# Fitting a minibinder to the strands of a dirigent protein

The site on this dirigent protein from Pseudomonadota posed a problem of mixed chemistry. Its strands displayed leucines among polar and charged side chains, so a binder had to cover nonpolar surface without leaving buried polar groups short of partners.

Target sequence: MRTDLRWKISVALCGGLLACAGAHAQEKHVVAFDAPASGNKYTVMHILDVGDVPEHKLRLYELVRAYGGKDQTIEGVVLKEAVIRASSDLTDLNGLGRSYVEYRMESGDKIFARGYFLNHKLANTDRLKNLTELDITGGTGKFRGIHGVVRAETVNDGKAFNQNRTEFEYWFDR

Starting binder, 65 residues: MSDRPVTDEDLAALRRRIDAAEERARAAGDEEDLEKVAFLREVVDSPLYPMPQAMRLIIRILDAI

Computed backbone of the complex, before any changes:
Amino acid sequence: MRTDLRWKISVALCGGLLACAGAHAQEKHVVAFDAPASGNKYTVMHILDVGDVPEHKLRLYELVRAYGGKDQTIEGVVLKEAVIRASSDLTDLNGLGRSYVEYRMESGDKIFARGYFLNHKLANTDRLKNLTELDITGGTGKFRGIHGVVRAETVNDGKAFNQNRTEFEYWFDR
Amino acid sequence: MSDRPVTDEDLAALRRRIDAAEERARAAGDEEDLEKVAFLREVVDSPLYPMPQAMRLIIRILDAI
Repeated sequence: MRTDLRWKISVALCGGLLACAGAHAQEKHVVAFDAPASGNKYTVMHILDVGDVPEHKLRLYELVRAYGGKDQTIEGVVLKEAVIRASSDLTDLNGLGRSYVEYRMESGDKIFARGYFLNHKLANTDRLKNLTELDITGGTGKFRGIHGVVRAETVNDGKAFNQNRTEFEYWFDR
Repeated sequence: MSDRPVTDEDLAALRRRIDAAEERARAAGDEEDLEKVAFLREVVDSPLYPMPQAMRLIIRILDAI
């Protein structure tokens, strides 16, 4: 339902170049991937305390997230890992960040995306939720000419509990 | 480049978008989207977010629901 409703093909088309552009309302593809808890590694982490209120931190980091399923594919290619390079402004882990993400396929092909995320500590728990929204900025190999968005959601407790789902919604240049 | 200050009118409009997204998620029976809406409402109610930038991201997320 959600996928079909987001990408309605326009039926109000008139001739000429505009009609051709409208008549080719891009068919969007949606695929989603789950990442295992054991696949997350911070490879770089720099933290500055702002000093104005307790736990106000600026973070600059690199996180590698492995995707564990060999049957998890996009355009027939297995998604191996994401390399996330990000900065964030968090108070007690609540706040906003910006990231640049390199999605690496097992083939060596890549998808690049960039955008923003929200971090929020879930009330009455020790869990953190992250909602990430990225624009795809390009790709290599099979993904040359890719456009779209990446939506990701993580819930974790900073320990063994970690759930991540990453959804690609994309199309290609003609 | 610079974001303008967020007005009370801007916040009221944002809360109406949240309410509308909640209605869509409820009508669809989509519990995942309902949790997302609840999360975004907590963010909007918090003083811990730089709202000009956070608002654009919240709207983008809501419009996908």

All structures and binding effects described here were computed, not measured.

The binder faced the target with helix 2, helix 3 and the loop between them. Each mutant was made from the baseline, meaning the best design so far, and compared with it. All edits were in the binder.

## 1. F to V at position 39

With F to V at position 39, the predicted interface was far better than that of the starting design. In helix 2, phenylalanine had lain against target L118, H120, K129 and L131. Valine kept H120 and K129 and touched L122, while binder E35 gained salt bridges to target R127 and K129. The smaller side chain may have let the helix settle more comfortably. This mutant became the baseline.

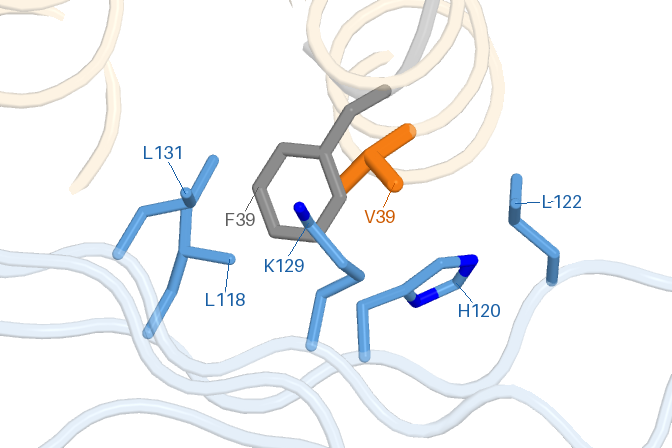
F to V at position 39, with the old side chain gray, the new one orange, and target L118, H120, L122, K129 and L131 blue. Only one of the repeated predictions is pictured each time, with dashes for its possible hydrogen bonds; the text follows the consensus of the predictions, so the two can differ.

## 2. L to M at position 48, L to F at position 57

Combining L to M at position 48 with L to F at position 57 seemed to hurt predicted binding badly. Loop residue 48 moved from target T91 to N94. In helix 3, phenylalanine kept leucine's contacts with target Y116, F117, L118 and E133 and added L131. The ring may have crowded the strands, but neither edit was tested alone.

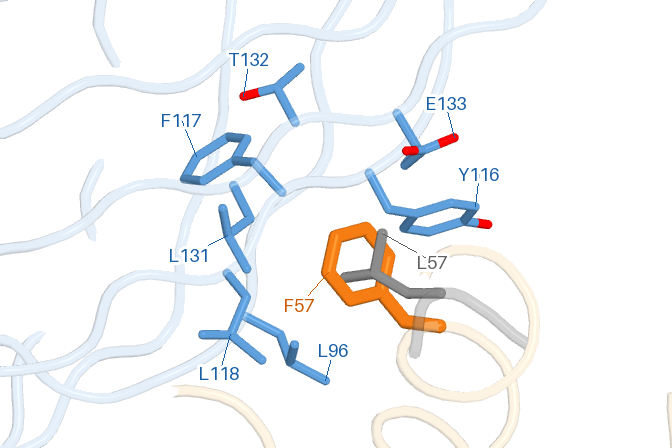
L to F at position 57, with target residues including Y116, F117, L118, L131 and E133.

## 3. Y to M at position 49

Predicted affinity fell sharply with Y to M at position 49. This loop tyrosine had rested on target N94, G95, L96 and H120, hydrogen bonding to H120 and the backbone of G95 and N119. Methionine, which has neither ring nor hydroxyl, made no lasting contact, suggesting that an anchor had been removed.

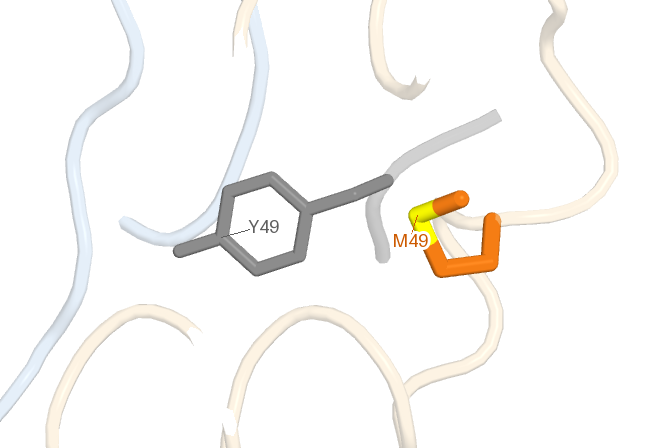
Y to M at position 49, with the old binder laid onto the new pose and no target residue near enough to draw.

## 4. E to L at position 42

After E to L at position 42, affinity was expected to drop steeply. The helix 2 glutamate had touched target H120, L122 and A123, with hydrogen bonds to H120 and the A123 backbone. Leucine found no stable partner, and the binder shifted. Those bonds, which a hydrocarbon side chain cannot make, probably helped position the helix.

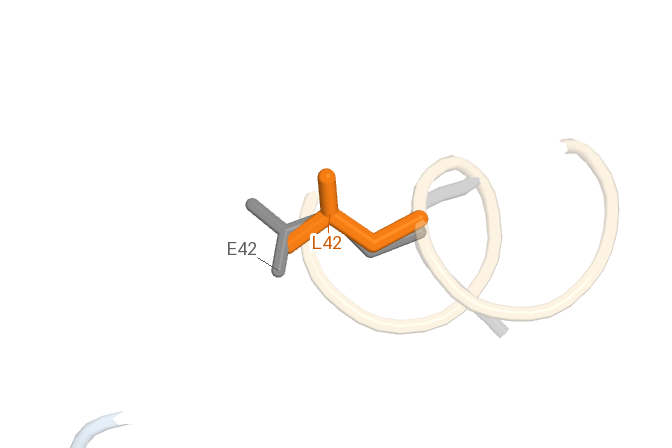
E to L at position 42, with the old binder overlaid on the new pose and no target residue within drawing range.

## 5. M to L at position 55

The modelled interface with M to L at position 55 was about as good as the baseline's. Neither side chain engaged the target from this helix 3 position, and binder P50 lost touch with target L96 at no evident cost. The edit was not kept.

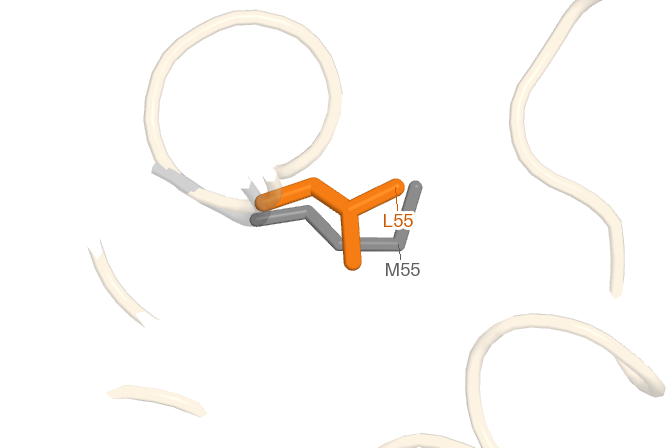
M to L at position 55, with no target residue close enough to show.

## 6. A to E at position 28, E to A at position 42

Together, A to E at position 28 and E to A at position 42 appeared to weaken predicted binding. Residue 28, in helix 1, had no regular target contact in either form. Alanine 42 still touched target H120 but lacked glutamate's hydrogen bonds and its reach to L122 and A123. That loss was the likelier cause, given mutant 4, although the pairing left it unproven.

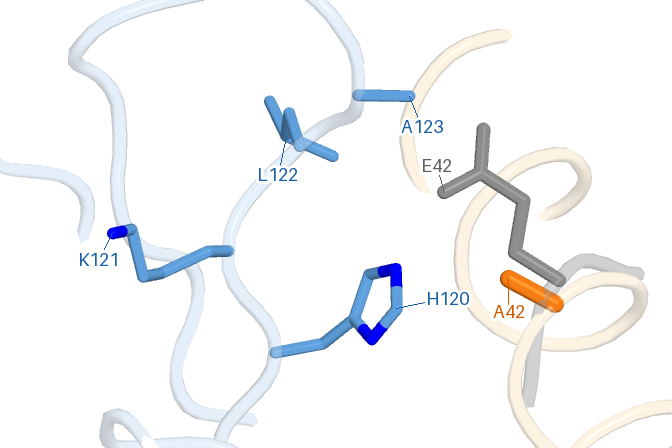
E to A at position 42, beside target H120, K121, L122 and A123.

## 7. E to D at position 35, A to R at position 54

Computed affinity decreased greatly with E to D at position 35 and A to R at position 54. In helix 2, glutamate had formed salt bridges with target R127 and K129, whereas the shorter aspartate only grazed H120, K121 and A123. In helix 3, residue 54 stayed against target L96, now as a bulky cation beside a nonpolar group. Either change could have been costly.

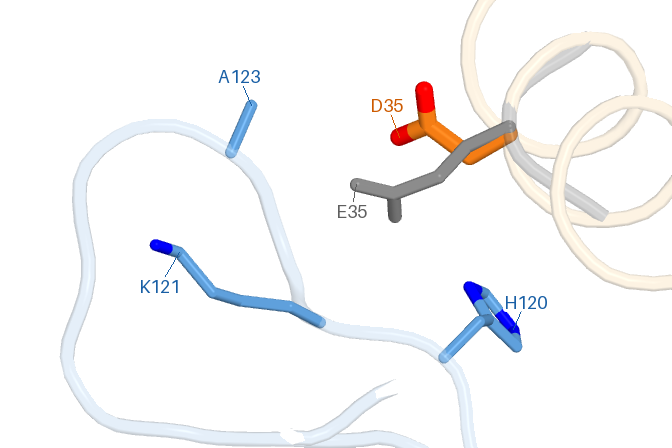
E to D at position 35, near target H120, K121 and A123, with the old binder laid onto the new pose.

## 8. E to W at position 42, Y to T at position 49

With E to W at position 42 and Y to T at position 49, affinity was expected to be much lower. Both original residues had hydrogen bonded to target H120 and nearby backbone. The mutant could not be placed reliably, so its contacts were unknown, but the result agreed with earlier replacements at both positions.

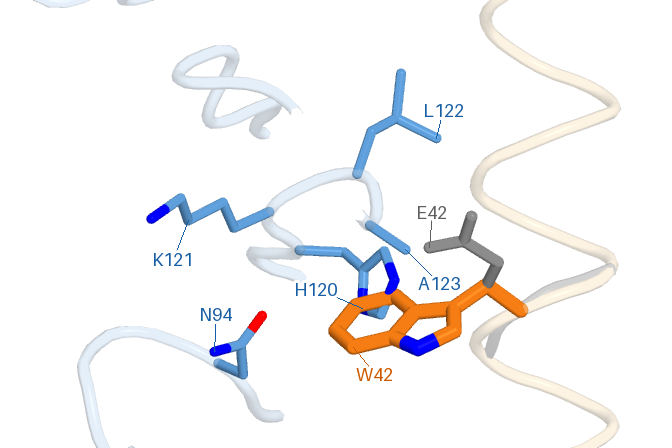
E to W at position 42, with the mutant laid onto the earlier pose near target N94, H120, K121, L122 and A123.

## 9. A to F at position 38, V to W at position 43

The predicted interface for A to F at position 38 with V to W at position 43 was far worse than the baseline's. Alanine 38 had brushed target L122, and phenylalanine held no contact. Residue 43 kept target L118 but exchanged H120 for G95, while binder E42 lost its hydrogen bond to the target A123 backbone. The added bulk on helix 2 may have disturbed its neighbours.

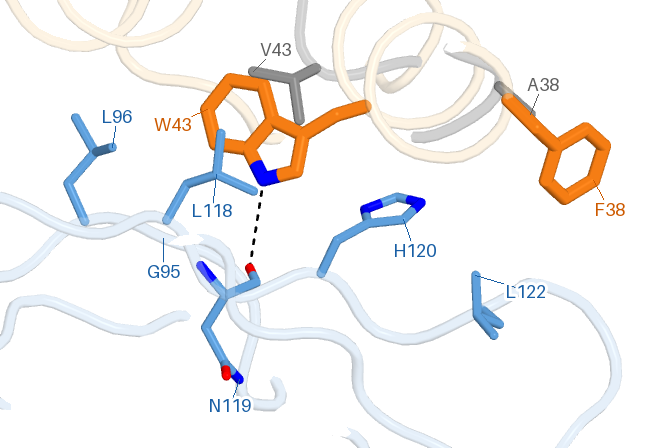
A to F at position 38 and V to W at position 43, with target G95, L96, L118, N119, H120 and L122.

## 10. A to Y at position 28

A to Y at position 28 seemed not to matter for predicted binding. Neither residue made a persistent target contact, which probably explained why helix 1 tolerated a large ring here. The baseline was unchanged.

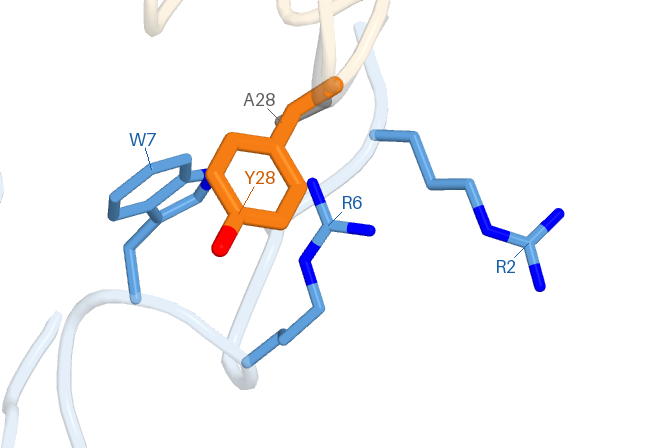
A to Y at position 28, with target R2, R6 and W7.

## 11. V to Y at position 43, R to H at position 60

Modelled affinity dropped heavily with V to Y at position 43 and R to H at position 60. Valine had sat against target L118 and H120. From helix 3, arginine had formed salt bridges with target E133 and D135 and a hydrogen bond to the L134 backbone. No dependable pose emerged for the mutant. Crowding by tyrosine and lost charge pairing by the shorter, mostly neutral histidine were both plausible causes.

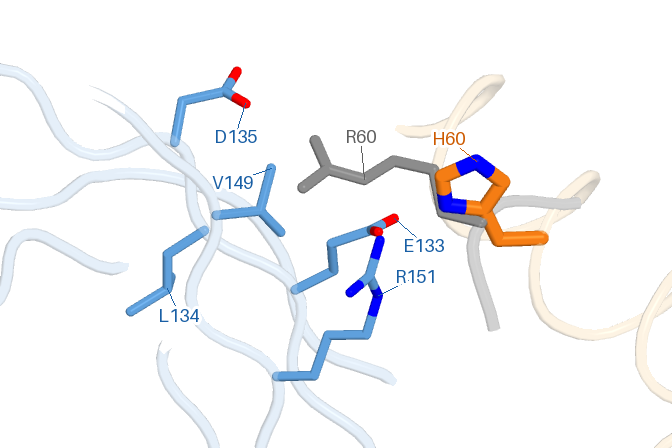
R to H at position 60, with target E133, L134, D135, V149 and R151.

## 12. K to Q at position 36

Following K to Q at position 36, a large loss of affinity was predicted. The helix 2 lysine had lain across target L131 and paired with E153. Glutamine only skimmed target L118, H120, K129 and L131, and the binder moved. Lysine probably suited this spot by offering both a long nonpolar stem and a positive tip.

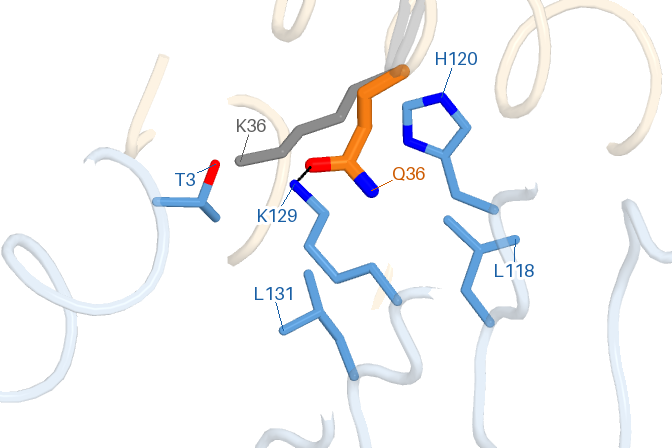
K to Q at position 36, with the old binder laid onto the new pose near target T3, L118, H120, K129 and L131.

## 13. D to S at position 33

The computed interface with D to S at position 33 roughly matched the baseline's. Neither helix 2 residue held on to the target. Binder E35 lost its salt bridge to target R127, suggesting that this pairing was dispensable. The edit was not carried forward.

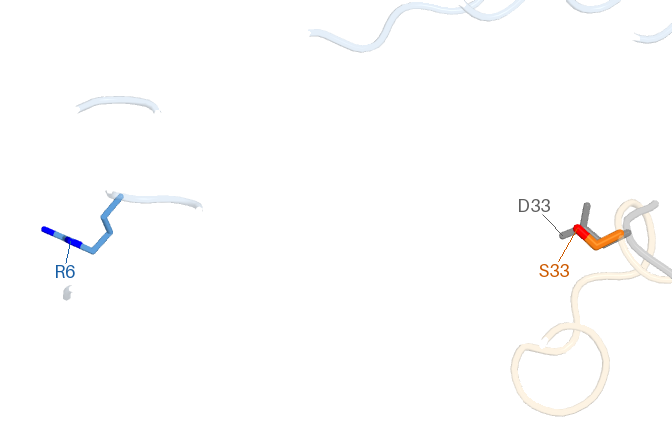
D to S at position 33, with target R6.

## 14. E to R at position 32, R to P at position 56

The pair E to R at position 32 and R to P at position 56 seemed to help predicted binding. In helix 2, glutamate had sat near the like charge of target E153. Arginine removed that repulsion and lay against target R165, though this was another like charge. Residue 56, in helix 3, had no steady partner before or after. Elsewhere, binder L40 gained contact with target L131, while binder Y49 lost its hydrogen bond to target G95. These mixed changes did not clearly explain the gain, and neither edit could be credited alone. Both entered the baseline.

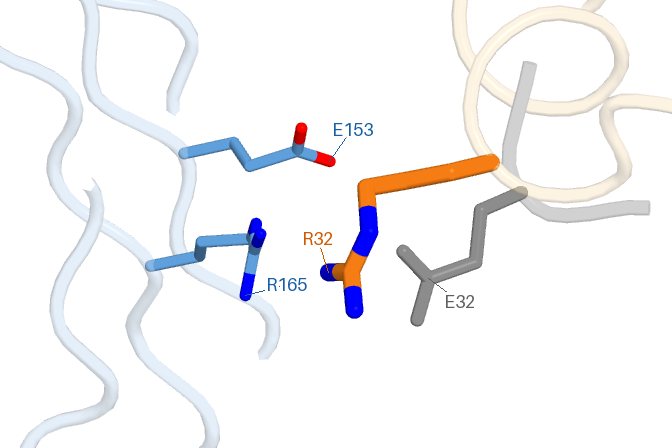
E to R at position 32, with target E153 and R165.

## 15. D to L at position 33, Y to S at position 49

With D to L at position 33 and Y to S at position 49, predicted affinity fell below the new baseline's. Residue 33 remained out of contact. Serine retained none of tyrosine's packing against target N94, G95 and L96, or its hydrogen bonds to N94, H120 and the N119 backbone. A hydroxyl on so short a side chain probably could not reach, although the edits were not separated.

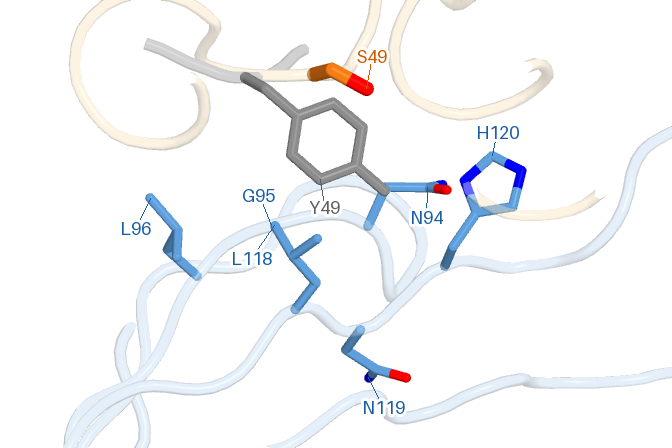
Y to S at position 49, with target N94, G95, L96, L118, N119 and H120.

## 16. E to L at position 35, L to Y at position 48

Given E to L at position 35 and L to Y at position 48, affinity was expected to stay about level. Leucine 35 touched target K129, giving up a salt bridge to it but also removing a negative charge near target E153, so the effects may have cancelled. Tyrosine 48 preserved the contacts with target T91 and N94. Neither edit was kept.

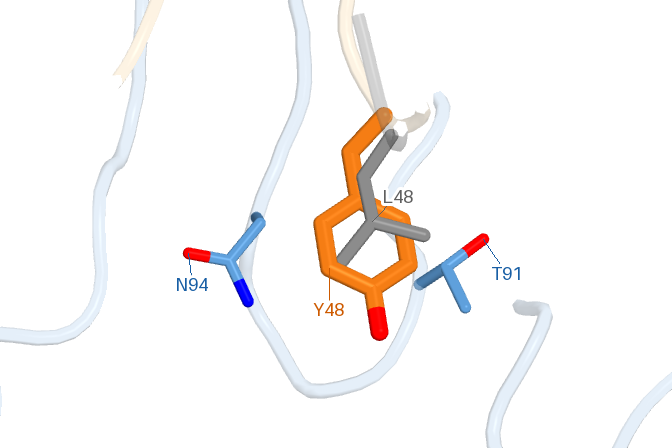
L to Y at position 48, with target T91 and N94.

## The resulting design

The best design was mutant 14, carrying E to R at position 32, F to V at position 39 and R to P at position 56. Its interface was confidently modelled, and its predicted binding was far better than the start's.

Final sequence: MSDRPVTDEDLAALRRRIDAAEERARAAGDERDLEKVAVLREVVDSPLYPMPQAMPLIIRILDAI

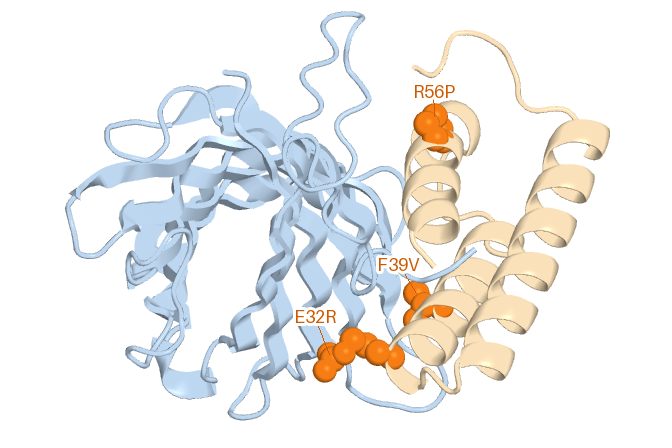
The final complex, with the target pale blue, the binder pale orange and the side chains that differ from the start as orange spheres.

## What this target asked of a binder

The predictions favored hydrogen bonding around target H120, supplied by binder Y49 and E42, and a long positive side chain at binder position 36 spanning target L131 and E153. At binder position 39, they strongly preferred compact valine to phenylalanine. Paired edits gave less certain support for a small nonpolar residue at 43, leucine at 57 against the strands, and arginine at 60 facing target E133 and D135.

The predictions argued against removing the polar anchors and, more tentatively, against large rings at binder positions 43 and 57 or aspartate at 35 combined with arginine at 54. Binder positions 28, 33 and 55, outside the interface, each tolerated a single edit without predicted gain or loss.